# Designing a minibinder against plasmid pARN4

The target is a protein, or possibly one domain of it, from plasmid pARN4 of Sulfolobaceae.

Target sequence: MNMRWLKKREVIIYFLLFKKFRYEKFNIADAFSVLGPYFSKKVTYNSISYMTKIGLITKLSNVEYRLNPFDDFVLSFLAKPYLERRVTLRRRIQ

Starting binder sequence: MEEKKEKNKEQNKQLIKRLEEFIKLVEGLIKDYPNDPDIQELFSEKDLKNLLKQLKIFKKMLEKEQ

Backbone model:
Amino acid sequence: MNMRWLKKREVIIYFLLFKKFRYEKFNIADAFSVLGPYFSKKVTYNSISYMTKIGLITKLSNVEYRLNPFDDFVLSFLAKPYLERRVTLRRRIQ
Amino acid sequence: MEEKKEKNKEQNKQLIKRLEEFIKLVEGLIKDYPNDPDIQELFSEKDLKNLLKQLKIFKKMLEKEQ
């Protein structure tokens, strides 16, 4: 998976959602309520969509989301390129 | 209510400790980056520096909530 690291805005959005919901489910309207003082609906929706794409947010249904733990996501981001290289090297060495 | 706040406070402490470990790891990767071709192949310097900044920001926001 070709993932870019989060923008500062996306980290802030994650934190504000984390502060309100922790790891409990929420819907897009709940996210708009929490984030509306700071960010447009378009920015909020696009950020949640990207975080869902990369695995920082889990989409539970058409209307519900849940945050995944930030530390687990950081670990996967750091480990993934290393582990993929190890698999490639093992195949070549056989 | 108080049980939930106490549980969140403990979870935040554990998260802060894990973030500190990641910060040290990433600082080491950045320090070694200029002279280590393996690090250069795995990561971009820009991504490592951005990750470090944002780890520190997230940790700081957590500490303020304590």

Every structure and outcome here reflects how a prediction model sees the interface, and none is a laboratory measurement.

## Round 1: M61E

Met61, in the binder's third helix, rests against the target's Val11 and Phe15. What happens when it becomes glutamate?

Predicted affinity decreases sharply. Glu61 still meets Phe15 but loses Val11. The likely cost is a charged group placed against a nonpolar patch, where it gives up water without gaining a partner. The starting design remains the parent sequence.

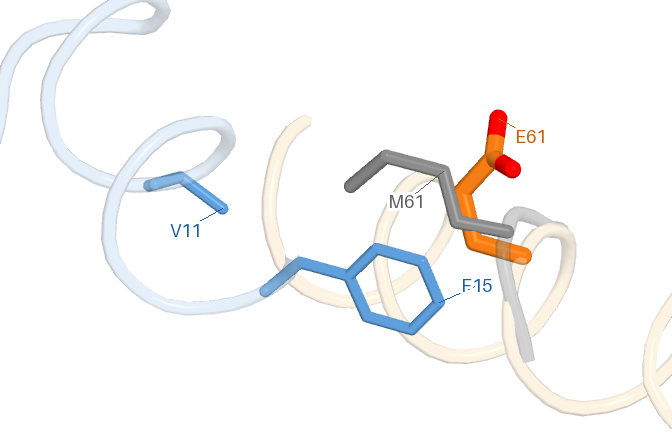
M61E beside target Val11 and Phe15, with the old side chain in gray, the new one in orange and target residues in blue. Only one of the repeated predictions is pictured each time, with dashes for its possible hydrogen bonds; the text follows the consensus of the predictions, so the two can differ.

## Round 2: N50D

Asn50, also in the binder's third helix, lies against target Trp5. How does aspartate, similar in shape but charged, compare?

The design ranks about the same, and the parent sequence stands. Asp50 only grazes Trp5, which suggests that the original contact contributes little.

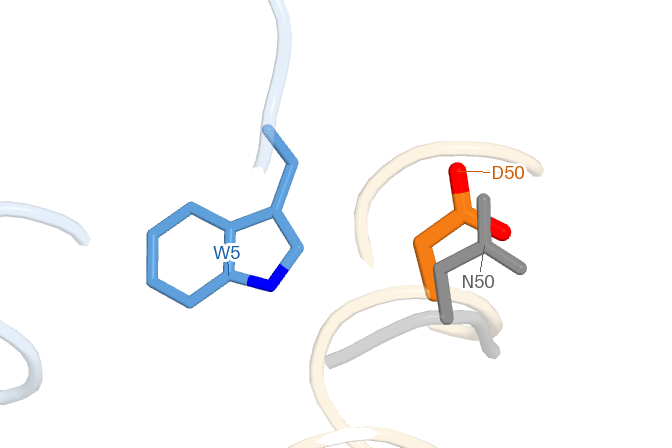
N50D next to target Trp5.

## Round 3: I57P

Binder Ile57 leans on target Lys8 from within the third helix. What does proline do here?

The binder is less likely to bind, by the model, so Ile57 stays. Pro57 has no stable contact, and the salt bridge from binder Glu65 to target Lys19 disappears, although binder Leu15 and Leu62 now reach target Phe18. Proline lacks the backbone NH needed for a helical hydrogen bond, so it probably disturbs the helix as well.

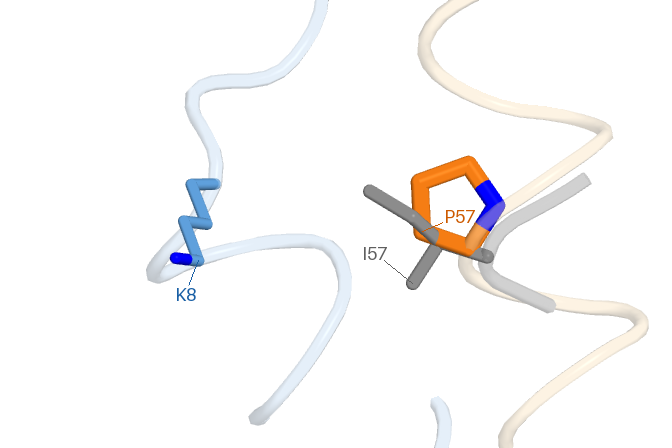
I57P with target Lys8.

## Round 4: F43Y

Phe43, in the loop between the binder's second and third helices, touches target Leu78. Does a hydroxyl on its ring matter?

Predicted affinity increases, and F43Y enters the parent sequence. Tyr43 still sits against Leu78, adds a hydrogen bond to that residue's backbone and reaches target Pro81. The benefit plausibly comes from adding a polar anchor while preserving the aromatic contact.

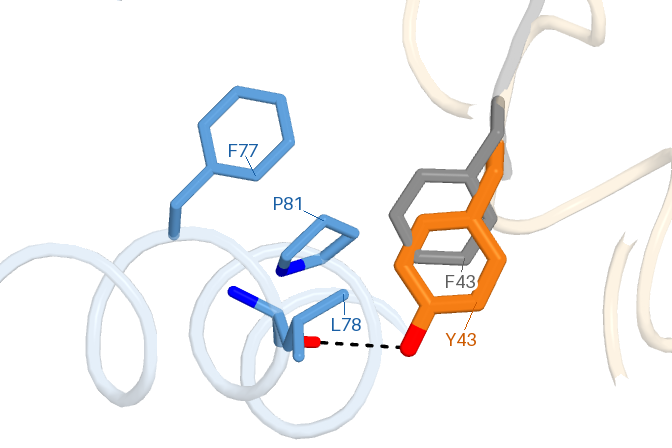
F43Y among target Phe77, Leu78 and Pro81.

## Round 5: L48M

Leu48, in the binder's third helix, only brushes target Leu78. What follows from swapping it for the more flexible methionine?

The design ranks worse, and the mutation is dropped. Met48 finds no lasting partner on the target, while binder Phe22 loses Leu78 and binder Ile57 loses target Lys8. These distant losses hint that Leu48 helps hold the binder's helices in position.

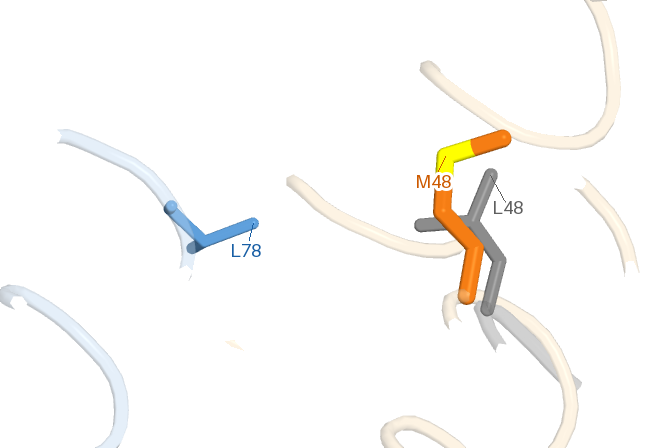
L48M near target Leu78.

## Round 6: L25E

Leu25, in the binder's first helix, also makes only glancing contact with target Leu78. How does a negative charge fare here?

Predicted affinity is essentially unchanged, and the parent sequence keeps leucine. Glu25 does not consistently engage the target. The position seems peripheral enough for a charge to stay in water.

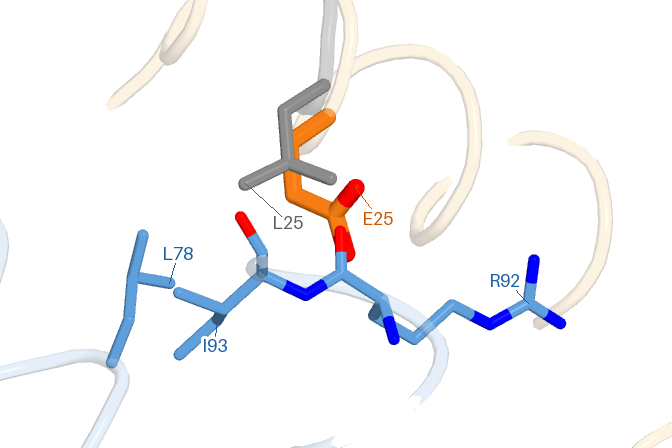
L25E with target Leu78, Arg92 and Ile93.

## Round 7: F22S/L25I

In the binder's first helix, Phe22 nestles among target Asp71, Val74, Leu75 and Leu78, while Leu25 skims Leu78. What if they become serine and isoleucine, respectively?

By the model, this design is far less likely to bind, and neither mutation is kept. Ser22 scarcely reaches Asp71 and Leu75, and Ile25 holds no contact. Binder Leu19, Val26 and Leu51 lose target Phe70, Leu78 and Phe77, respectively, though binder Leu55 gains Phe70. Removing the large ring is the likelier cause, since position 25 tolerates glutamate, but the paired mutations cannot be separated.

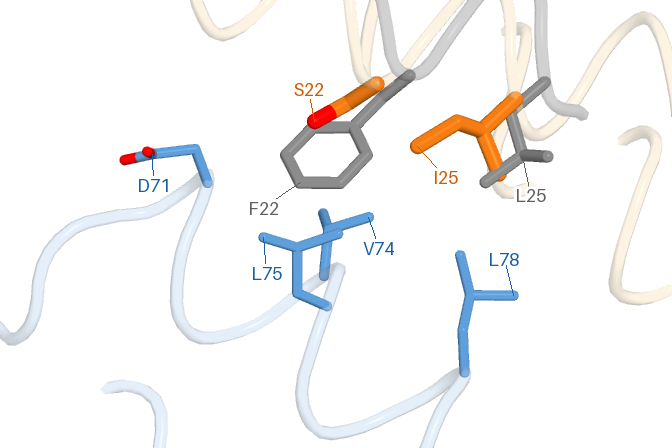
F22S/L25I facing target Asp71, Val74, Leu75 and Leu78.

## Round 8: I57L

Back in the third helix, binder Ile57 contacts target Lys8. Does its isomer leucine behave differently?

The mutation is expected to enhance affinity and joins F43Y in the parent sequence. Leu57 touches both Lys8 and target Val11, while binder Met61 gives up Val11. Leucine branches farther from the backbone and favors helices more than isoleucine does. A need for nonpolar reach from a regular helix would explain both this result and the proline one.

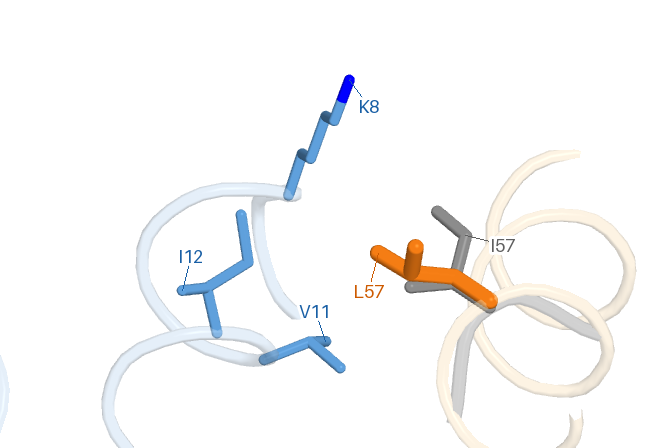
I57L beside target Lys8, Val11 and Ile12.

## Round 9: M61F

Binder Met61 now lies against target Ile12 and Phe15. How does an aromatic ring do on this nonpolar patch?

It ranks worse, so methionine stays. Phe61 touches the same residues, leaving the contacts alone unable to explain the drop. Taken with the glutamate result, it may mean that the site prefers a side chain that is both nonpolar and flexible.

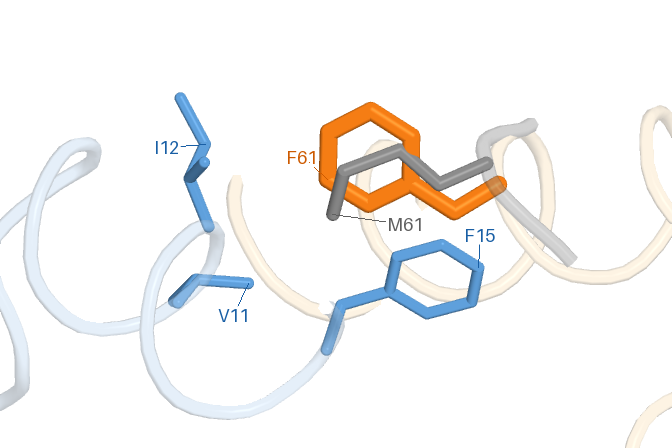
M61F with target Val11, Ile12 and Phe15.

## Round 10: L51F

Leu51, in the binder's third helix, is surrounded by target Trp5, Val74, Phe77 and Leu78. What is the effect of phenylalanine in its place?

Predicted affinity decreases, and Leu51 is retained. Phe51 keeps those neighbors except Phe77, and binder Tyr43 slips off target Pro81. A new salt bridge from binder Asp38 to target Arg86 and renewed contact between binder Met61 and target Val11 do not compensate. The ring is probably too bulky and shifts the surrounding interface.

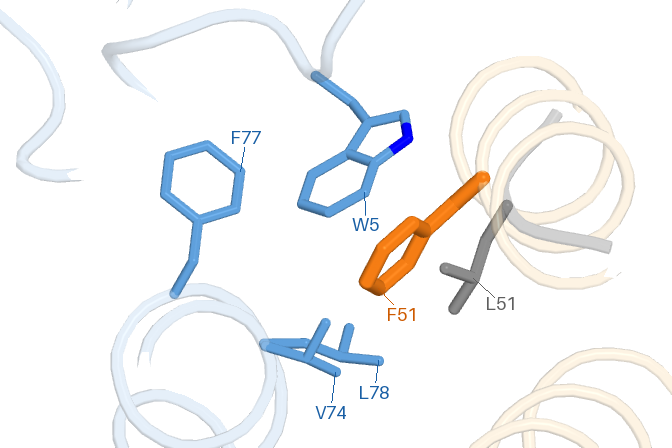
L51F amid target Trp5, Val74, Phe77 and Leu78.

## Round 11: L19N

Leu19, in the binder's first helix, presses against target Phe70. How does asparagine, of similar size but polar, compare?

The mutation is expected to reduce affinity greatly and is discarded. Asn19 hardly meets Phe70. Salt bridges from binder Arg18 to target Asp72 and from binder Glu65 to target Lys19 vanish, while binder Gln11 and Leu15 pick up target Phe18. An amide is likely a poor substitute for leucine's hydrocarbon surface against an aromatic ring.

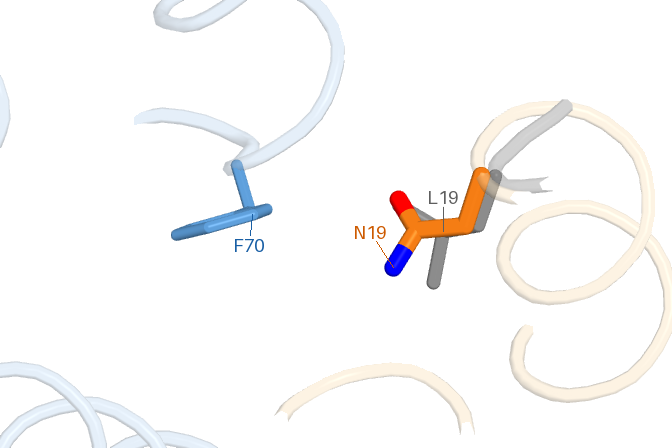
L19N opposite target Phe70.

## Round 12: Q11E/Q54S

Gln11, in the binder's first helix, hydrogen bonds to target Arg22. Gln54, in its third, touches target Trp5, Lys8 and Val11. What happens when the former gains a charge and the latter shrinks?

The design is more likely to bind, by the model, and both mutations enter the parent sequence. Glu11 forms a salt bridge with Arg22, and Ser54 rests against Trp5 and hydrogen bonds to it. Binder Asp47 also arrives, hydrogen bonding to the Trp5 backbone and touching both Trp5 and target Phe77. Charge pairing may help, and serine may let Trp5 settle closer, but neither mutation can be credited alone.

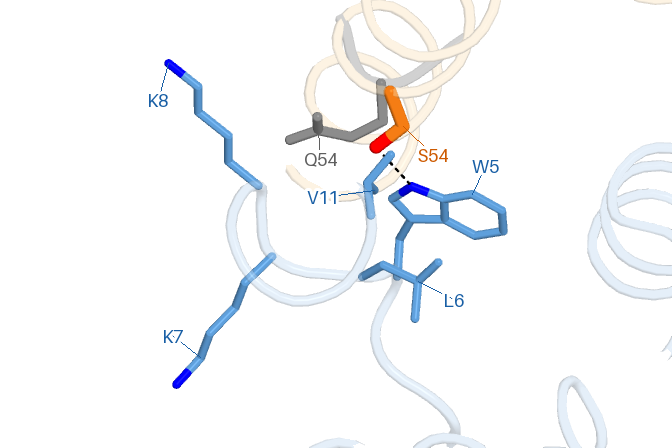
Q54S with target Trp5, Leu6, Lys7, Lys8 and Val11.

## Round 13: F22L

Binder Phe22 still spans target Asp71, Val74, Leu75 and Leu78. What changes if leucine replaces it?

Predicted affinity holds about level, and the parent sequence keeps Phe22. Leu22 retains those contacts except Leu78, and binder Asp47 loses target Phe77. Alongside the serine-containing design in round 7, this suggests that the site needs nonpolar bulk but not necessarily a ring.

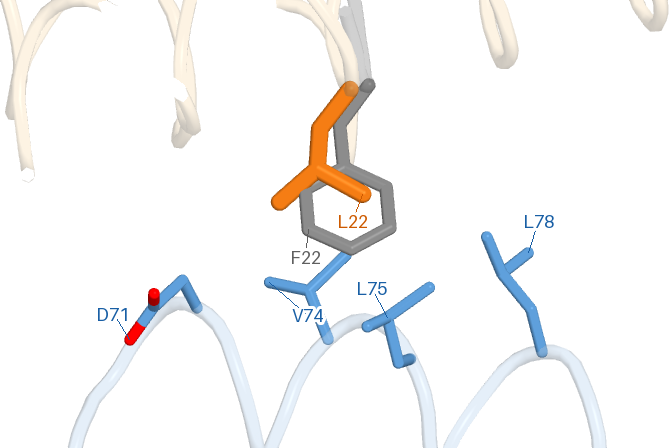
F22L against target Asp71, Val74, Leu75 and Leu78.

## Round 14: L62K

Leu62, toward the end of the binder's third helix, sits on target Phe15. How does lysine fare there?

The design ranks far worse, so leucine remains. Lys62 trades Phe15 for target Phe18 and brings its positive charge near target Arg22. Binder Asn8 loses Arg22, binder Phe22 loses target Leu78, and the salt bridge from binder Lys4 to target Glu24 breaks. Charge repulsion probably compounds the loss of a nonpolar contact.

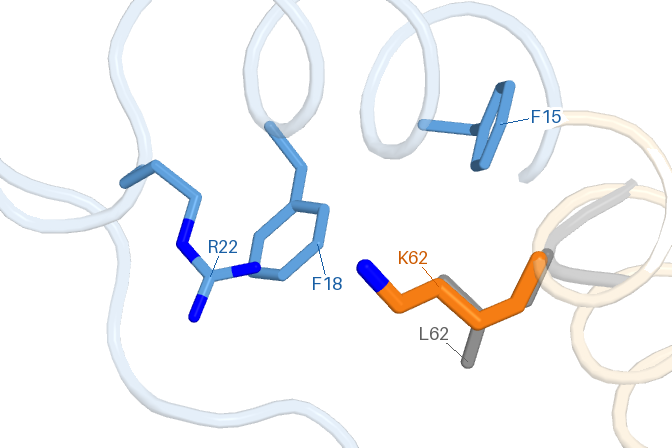
L62K near target Phe15, Phe18 and Arg22.

## Round 15: E41F

Glu41, in the binder's second helix, lies along target Arg85 and forms a salt bridge with it. What does a switch to phenylalanine bring?

The binder is about as likely to bind as before, by the model, and the mutation is not carried forward. Phe41 makes no persistent contact with the target. The salt bridge apparently adds little, as is common for charge pairs exposed to water.

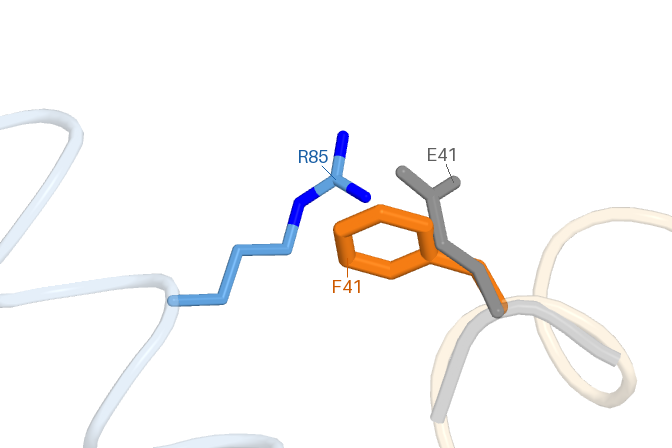
E41F beside target Arg85.

## Round 16: N8R

Asn8, early in the binder's first helix, touches target Arg22. What happens when it too becomes arginine?

The design ranks much the same, leaving the parent sequence unchanged. Arg8 contacts Arg22 despite their like charges. Binder Lys4 loses its salt bridge to target Glu24, while binder Leu42 gains contact with target Arg85. Unlike L62K, this mutation removes no nonpolar side chain, and water may screen the repulsion.

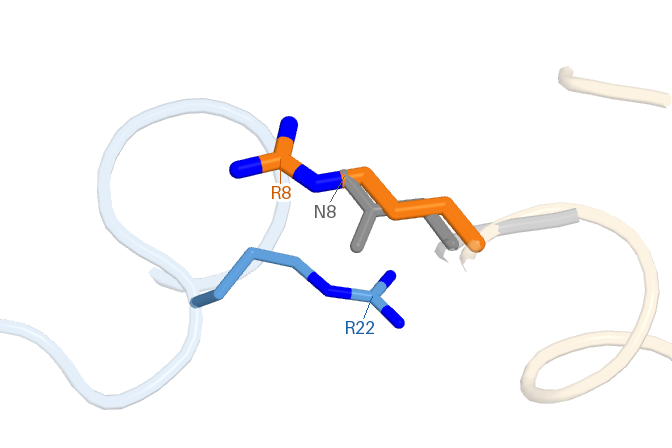
N8R next to target Arg22.

## Round 17: R18H

Arg18, in the binder's first helix, rests against target Asp71 and pairs with its charge. How does histidine compare?

Predicted affinity shows no clear change, so Arg18 stays. His18 keeps the contact through a hydrogen bond in place of the salt bridge, which may be an adequate substitute. Binder Lys4 again parts from target Glu24 without evident cost.

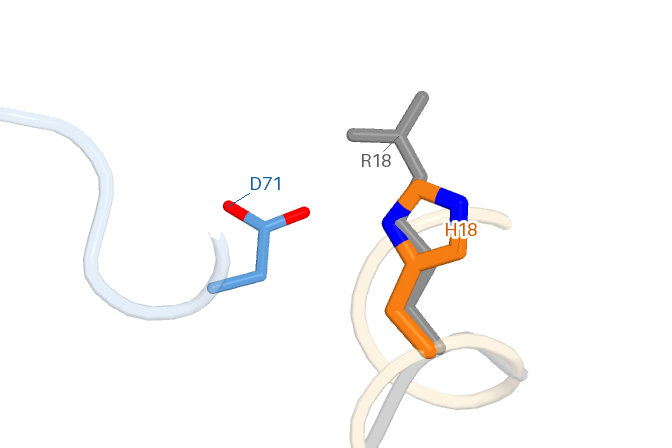
R18H with target Asp71.

## The resulting design

The best design carries Q11E/F43Y/Q54S/I57L. It ranks far better than the starting binder, and its interface is predicted with confidence.

Final binder sequence: MEEKKEKNKEENKQLIKRLEEFIKLVEGLIKDYPNDPDIQELYSEKDLKNLLKSLKLFKKMLEKEQ

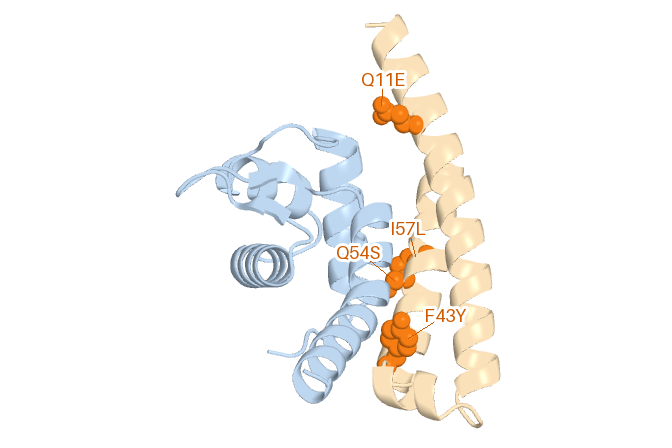
The final complex, with the target in pale blue, the binder in pale orange and the side chains that differ from the start as orange spheres.

## What this target wants from a binder

The predictions favor a nonpolar core with well-matched side chain sizes. Binder Leu19 covers target Phe70, and phenylalanine or leucine at binder position 22 covers target Val74 and Leu75. Leucine is preferred to phenylalanine at binder position 51, between target Trp5, Val74 and Leu78. Binder Leu57, Met61 and Leu62 suit the target patch formed by Val11, Ile12 and Phe15. Binder Phe58 also reaches across this core, though no mutation tests it.

Around the core, the predictions favor tyrosine at binder position 43, hydrogen bonded to the backbone of target Leu78. They also favor the combination of an acidic Glu11 and a small, polar Ser54 on the binder, facing target Arg22 and Trp5, respectively. Binder positions 8, 18, 25, 41 and 50 each tolerate the single mutation tried there.

The model disfavors the polar or charged replacements tried at binder positions 19, 61 and 62, and probably serine at 22. It also disfavors phenylalanine at 51 or 61 and proline at 57. Even binder Leu48, with its marginal contact, is preferred to methionine, so side chains that may support the binder's own fold deserve care too.